# A nanobody against TusB: design review

The target is TusB, a sulfurtransferase complex subunit from Gammaproteobacteria.

Target sequence: MAVLHILSNPDAAASCLASMADGDALLILGDGAFALANLVPPERSGVIAQDALDRGIALSEGVDRLSYANFVEWVVAYRSSVSWT

Starting nanobody: QVQLVEYGGGSVQAGGYLRLSCVASGSISSILAMGWYRQAPGKERELVASIDLYDNTYYADSVKGRFTISRDNAKNTVYLQMNSLKPEDTAVYYCAALSMLGPVRLYWGQGTQVTVSS

Folding the sequences together gives this model.
Amino acid sequence: MAVLHILSNPDAAASCLASMADGDALLILGDGAFALANLVPPERSGVIAQDALDRGIALSEGVDRLSYANFVEWVVAYRSSVSWT
Amino acid sequence: QVQLVEYGGGSVQAGGYLRLSCVASGSISSILAMGWYRQAPGKERELVASIDLYDNTYYADSVKGRFTISRDNAKNTVYLQMNSLKPEDTAVYYCAALSMLGPVRLYWGQGTQVTVSS
Repeated sequence: MAVLHILSNPDAAASCLASMADGDALLILGDGAFALANLVPPERSGVIAQDALDRGIALSEGVDRLSYANFVEWVVAYRSSVSWT
Repeated sequence: QVQLVEYGGGSVQAGGYLRLSCVASGSISSILAMGWYRQAPGKERELVASIDLYDNTYYADSVKGRFTISRDNAKNTVYLQMNSLKPEDTAVYYCAALSMLGPVRLYWGQGTQVTVSS
């Protein structure tokens, strides 16, 4: 059963990644974008592009670029989610 | 808490138009995006259109060019203008709001019926 992990606190990035199982997805938003400089993105990962740009964080390959408008589909697509705040 | 109330549903003939509105109340400053889902009998709920706090929009392929989502922040309201309606658009339309007040949550309205007759 796949879980959506929502990372909004960059200090929680290590714990979040350690908790992810195969098939889980990572969604990075808000201040979570600061973690992008120091994480190896899982295969299923996305970031709210405008949140990263507003914080001066470069958008790297390996992480899908999303808006909150299409993030809604990710939230609906997974039966459960965990927020890392 | 976020509460959502839909308005504007009804019955129209094919080729007609309707405008839905969704008024948000409660913890509205936590809203990241609002949008419309629809559910026809025997089908799963599907995303129709959404708009986020940055004014990015999304449309399902089946409604592109016919439906337009917009927002009035002063009234905490999103609108769905539905033009060139088809019988396939018949469904209950649900307003949804994506909120982050601590954890991320998705809030739903009670739904409004849209019926398009041929």

The site centres on the target's largely hydrophobic helical stretch from Y68 to V76. Around it lie Q50, D51 and D54 in a helix, I6, L29, S67, S81 and S83 in strands, and T85 in a loop. Both chains are numbered sequentially, without an antibody numbering scheme.

All structures and outcomes here come from computation, not experiment. Each trial edits the working design, the best so far, and is compared with it. Edits carry forward only where stated.

## 1. L32F and L98K

Carrying L32F and L98K, the binder is predicted to bind far more weakly. Originally, L32 in CDR1 rests against target Y68, and L98 in CDR3 covers target F71, V72 and V75. The variant has no reliable pose. Burying lysine's charge in that hydrophobic patch is a plausible cause, though the bulkier phenylalanine may contribute.

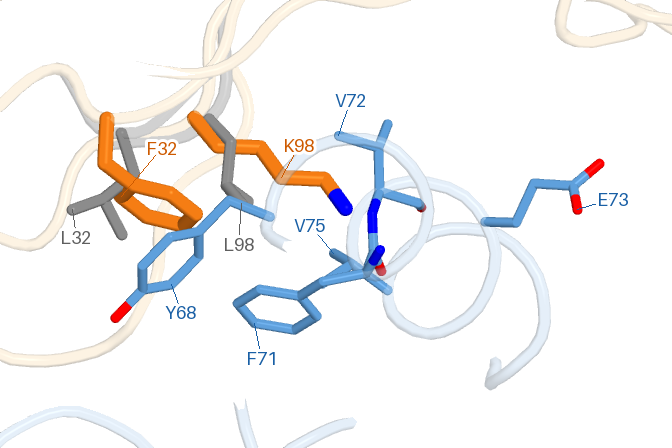
L98K and L32F laid onto the earlier pose near target Y68, F71, V72 and V75, with old side chains gray, new ones orange and target residues blue. In every panel, a dashed line is a polar contact in that particular model; the text follows the consensus of the predictions, so the two can differ.

## 2. L32M and Y54N

Following L32M and Y54N, predicted binding weakens. M32 still meets target Y68. In CDR2, Y54 lies against target Q50 and Y68 and hydrogen-bonds to D51, whereas the shorter asparagine only grazes Q50. Target Y68 also trades binder L53 for M100. The missing ring may explain the loss, although neither edit is isolated.

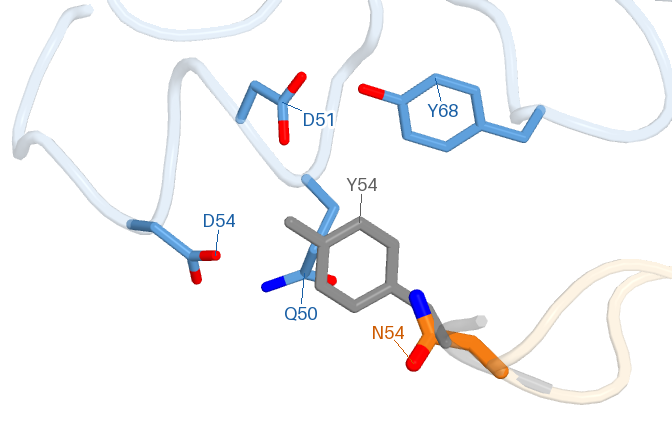
Y54N beside target Q50, D51, D54 and Y68.

## 3. Y54R and V104L

The Y54R/V104L variant is expected to bind far more weakly than the working design, and its pose is uncertain. V104 in CDR3 normally contacts target I6 and F71 while its backbone hydrogen-bonds to S83. Leucine could crowd that arrangement, or arginine could be a poor substitute for the ring at 54.

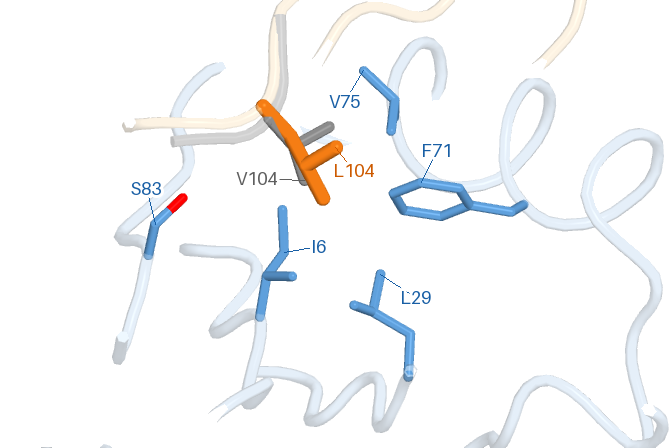
V104L among target I6, L29, F71, V75 and S83.

## 4. N56S and L101T

With N56S and L101T, computed binding is about the same. N56 in CDR2 leans on target S67, while serine only brushes S67 and A69. CDR3 position 101 makes no lasting contact with either side chain. Framework Y37 gains a hydrogen bond to target E73. Both edited positions appear peripheral.

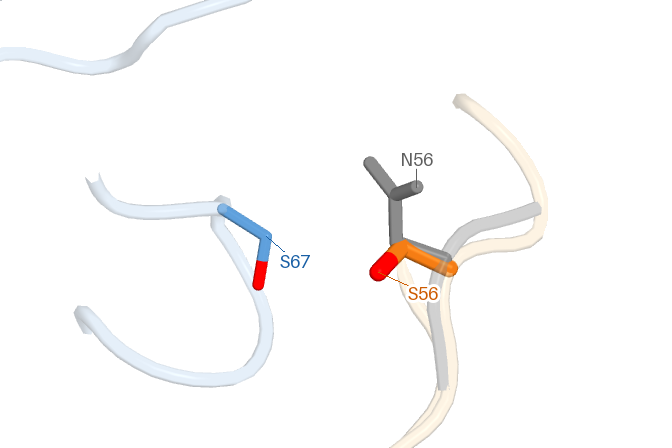
N56S next to target S67.

## 5. D52T and Y54L

Carrying D52T and Y54L, the binder is predicted to be severely impaired, with no dependable pose. D52 in CDR2 sits against target Y68 and A69 and hydrogen-bonds to their backbone. A carboxylate suits the exposed amides at the start of a helix, and threonine may not reproduce that fit. The simultaneous loss of the ring at 54 leaves the cause unresolved.

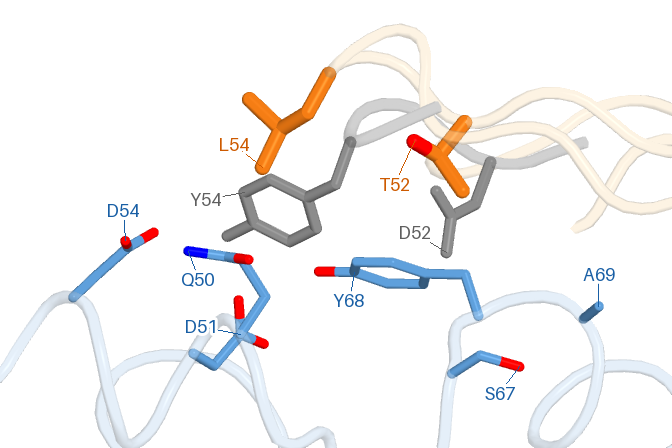
D52T and Y54L near target Q50, D51, S67, Y68 and A69.

## 6. Y54K

Following Y54K alone, predicted binding falls sharply and no convincing pose emerges. Lysine might seem suited to the target's acidic D51 and D54, but its charge evidently does not compensate. The likely loss is tyrosine's flat surface against target Q50 and Y68.

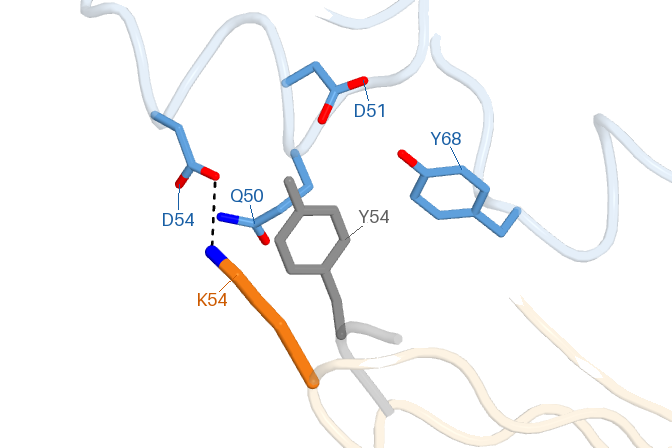
Y54K with target Q50, D51, D54 and Y68.

## 7. S50Y and V104A

The S50Y/V104A variant is expected to bind much more weakly and cannot be placed confidently. S50 in CDR2 sits close to target A69, hydrogen-bonding to its backbone, so tyrosine may be too large. Alanine at 104 also offers less hydrophobic surface to target I6 and F71. Either could be responsible.

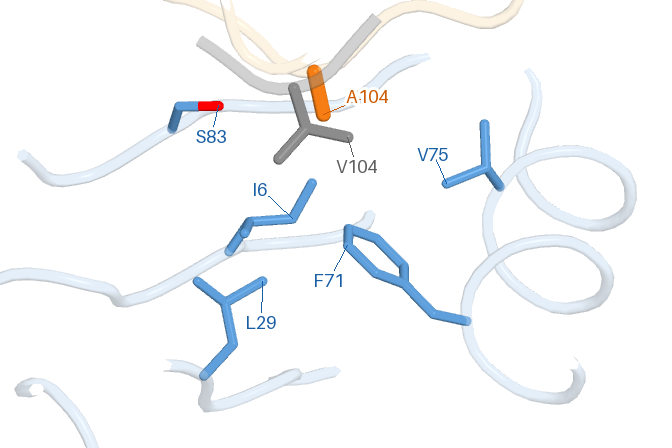
V104A facing target I6, L29, F71, V75 and S83.

## 8. L32Y and T57V

With L32Y and T57V, computed binding is far worse, and the pose is unreliable. T57 in CDR2 only skims target A69, while L32 directly contacts target Y68. Together with trial 1, this hints that a ring at 32 fits poorly, but valine could also disturb CDR2.

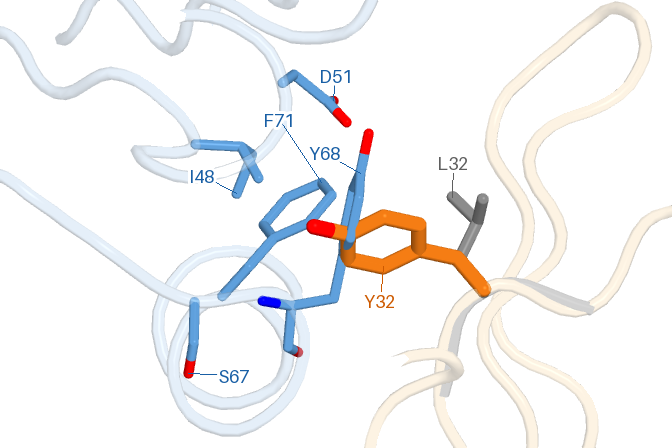
L32Y laid onto the earlier pose near target I48, D51, S67, Y68 and F71.

## 9. S50V

Carrying S50V, the binder is predicted to bind better. Valine gives up serine's hydrogen bond to the backbone of target A69 but stays against that residue. A compact hydrophobic group probably fills this space well enough to outweigh the lost bond. S50V enters the working design.

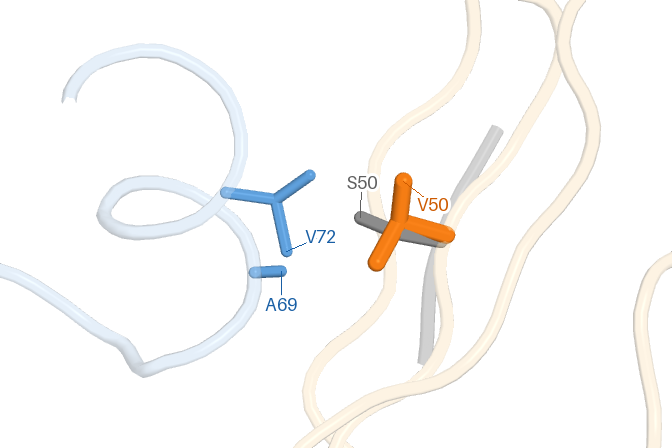
S50V beside target A69 and V72.

## 10. L98I

Following L98I, predicted binding is weaker. Isoleucine reaches the same target F71, V72 and V75 as leucine, while binder D52 loses its packing against target A69. Branching nearer the backbone may shift the fit, but the contacts offer no firm explanation.

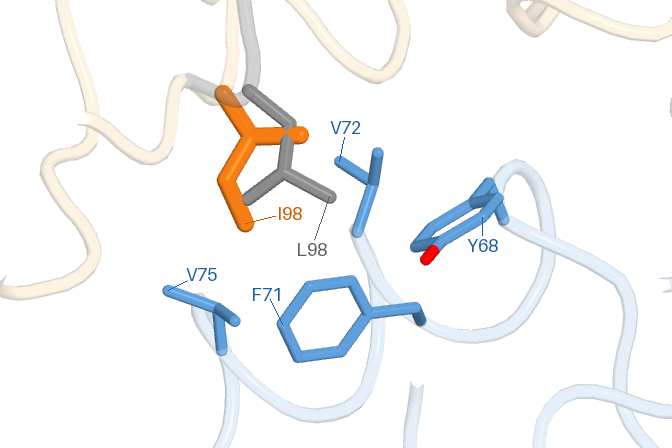
L98I against target Y68, F71, V72 and V75.

## 11. L32M and A33G

The L32M/A33G variant is expected to bind far more weakly. M32 keeps contact with target Y68, but glycine loses the contact made by A33's methyl group. Target V72 exchanges binder Y37 for V50, and binder Y54 loses its hydrogen bond to target D51. Glycine may loosen CDR1, though methionine's share is unknown.

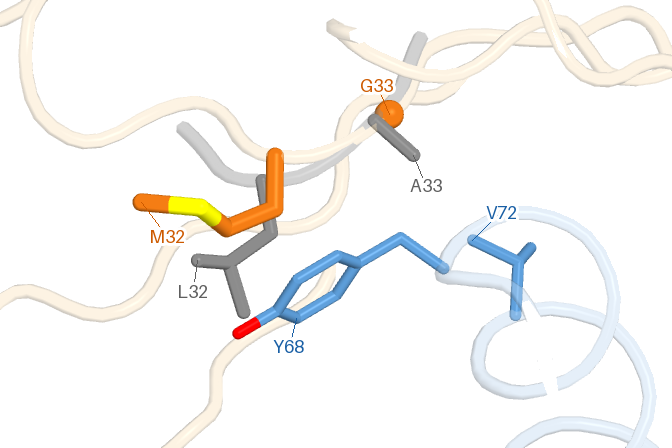
L32M and A33G near target Y68 and V72.

## 12. Y58D and L98I

With Y58D and L98I, computed binding improves, and both edits join the working design. I98 covers the same hydrophobic patch as before. In CDR2, Y58 by now only grazes target A69, and aspartate lightly touches A69 and N70. Binder V50 gains contact with target V72, while binder L47 leaves target E73 and binder Y54 loses its bond to D51.

Since L98I alone scores worse, Y58D appears to supply the benefit in this pairing. Its slight contacts do not show why.

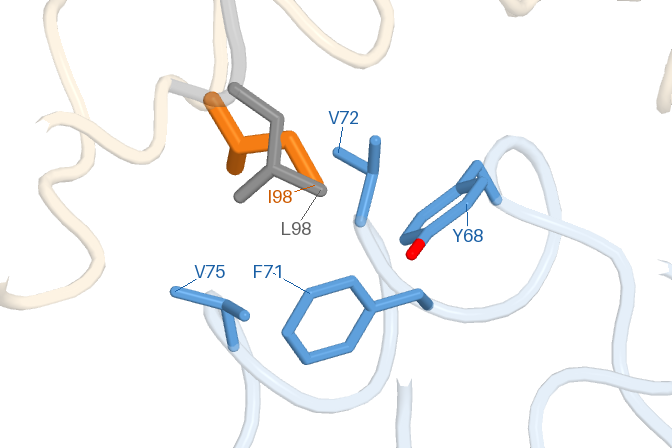
L98I, here accompanying Y58D, with target Y68, F71, V72 and V75.

## 13. L32K and D58V

Carrying L32K and D58V, the binder is essentially unchanged in predicted binding. K32 still contacts target Y68, presumably through its hydrocarbon stem, and V58 sits more fully against target A69 and N70. Binder L47 and M100 pick up target E73 and Y68, respectively, while binder Y37 loses a hydrogen bond to E73. The edits may each be neutral or may cancel.

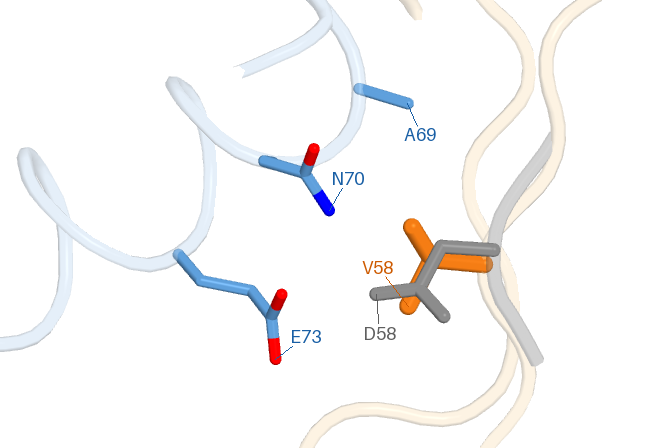
D58V beside target A69, N70 and E73.

## 14. M100P

Following M100P, predicted binding declines. M100 in CDR3 extends to target L29, whereas proline makes no stable contact. Binder L47 regains target E73 without making up the difference. Lost hydrophobic reach, a constrained loop backbone, or both could account for this.

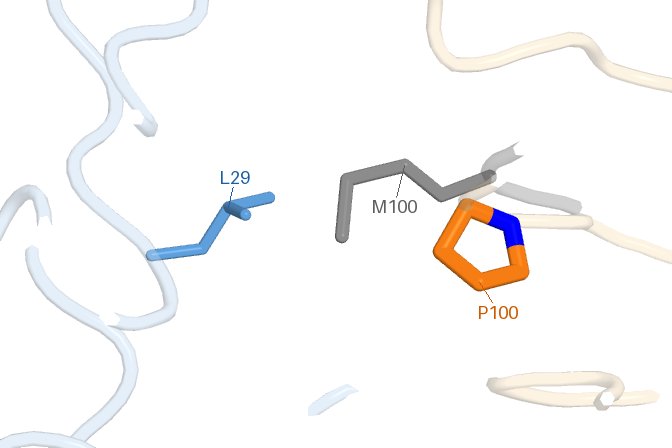
M100P near target L29.

## 15. V50Y and N56S

The V50Y/N56S variant is expected to bind much more weakly. Tyrosine retains valine's contacts with target A69 and V72, and S56 only brushes target S67 and A69. Binder D52 loses packing on A69, although binder A33, L47 and Y54 gain contacts with target Y68, E73 and D51, respectively. Because N56S is tolerated in trial 4, crowding at 50 is the likelier cause.

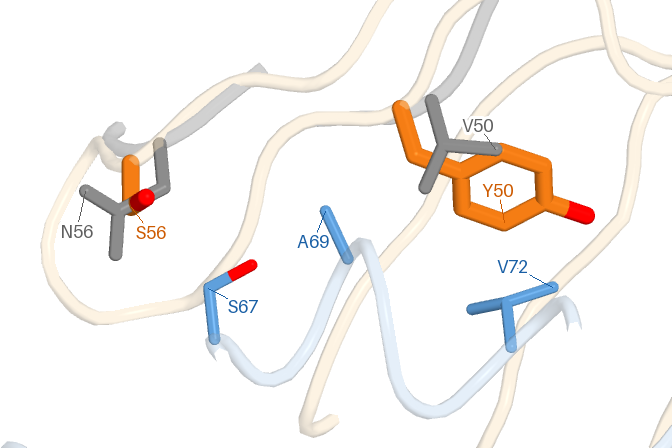
V50Y and N56S with target S67, A69 and V72.

## 16. V50T and I98V

With V50T and I98V, computed binding is better, and both enter the working design. Threonine keeps valine's contacts with target A69 and V72 and restores the hydrogen bond to A69's backbone, combining valine's shape with serine's hydroxyl. The smaller V98 still covers target F71, V72 and V75. Either edit, or both, may provide the gain.

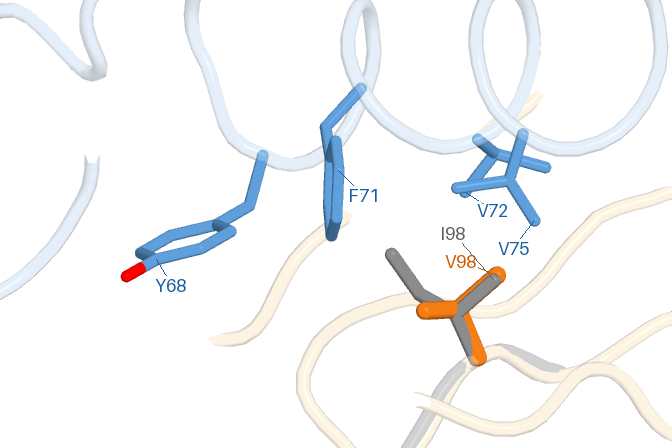
I98V against target Y68, F71, V72 and V75.

## 17. D58N and G102L

Carrying D58N and G102L, the binder is predicted to bind far more weakly. N58 exchanges light contact with target A69 and N70 for a hydrogen bond to E73. In CDR3, L102 rests on target T85, which glycine scarcely reaches, and binder L32 gains target F71. These added contacts do not explain the drop. CDR3 may need glycine's flexibility, or the charge at 58 may matter.

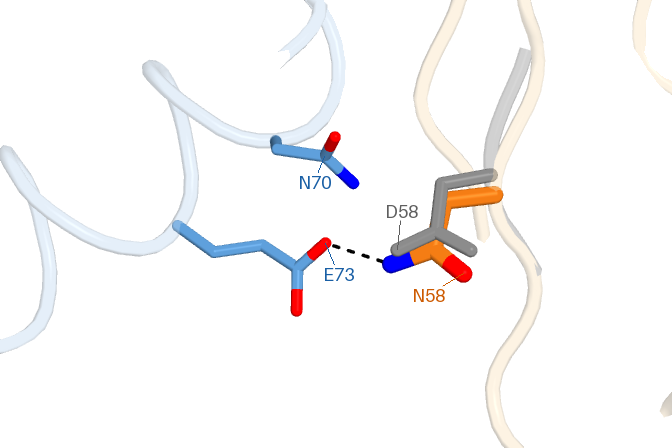
D58N near target N70 and E73.

## The resulting design

The best design comes from trial 16 and differs from the start by S50T, Y58D and L98V. It is predicted to bind far better than the starting nanobody, with a confidently modelled interface.

Final sequence: QVQLVEYGGGSVQAGGYLRLSCVASGSISSILAMGWYRQAPGKERELVATIDLYDNTDYADSVKGRFTISRDNAKNTVYLQMNSLKPEDTAVYYCAAVSMLGPVRLYWGQGTQVTVSS

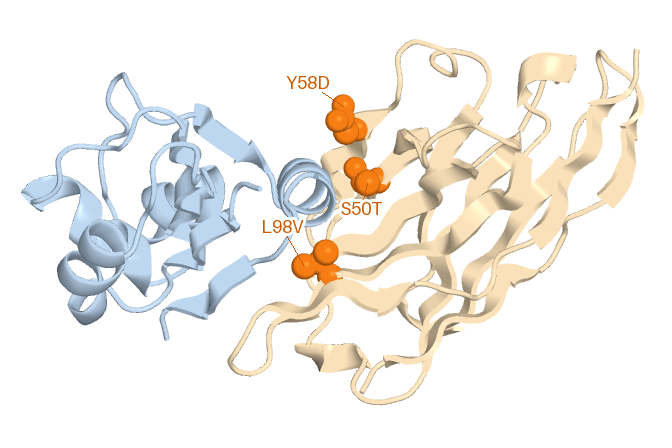
The final complex, with the target pale blue, the binder pale orange and side chains changed from the start shown as orange spheres.

## What this target wants

The predictions favor close coverage of the target's Y68–V76 stretch. Binder L32, A33, L53 and Y54 surround target Y68, while D52 hydrogen-bonds to the backbone of target Y68 and A69. Keep tyrosine at 54: every variant replacing it scores worse, although its hydrogen bond to target D51 appears dispensable. Position 50 favors a small branched side chain, valine or threonine, against target A69 and V72.

Hydrophobic binder residues cover the rest. V98 meets target F71, V72 and V75, and Y37, L106 and W108 extend the coverage to V76. M100 reaches target L29, while V104 contacts target I6 and F71 and bonds through its backbone to S83. Binder positions 56 and 101 look tolerant, and aspartate at 58 is favored over tyrosine alongside I98.

The clearest edits to avoid are lysine at 54 and proline at 100. On evidence from paired edits, the predictions also discourage rings at 32 or 50, glycine at 33, lysine at 98, and replacing D52, G102 or V104. Added contacts alone are a poor guide to predicted binding at this site.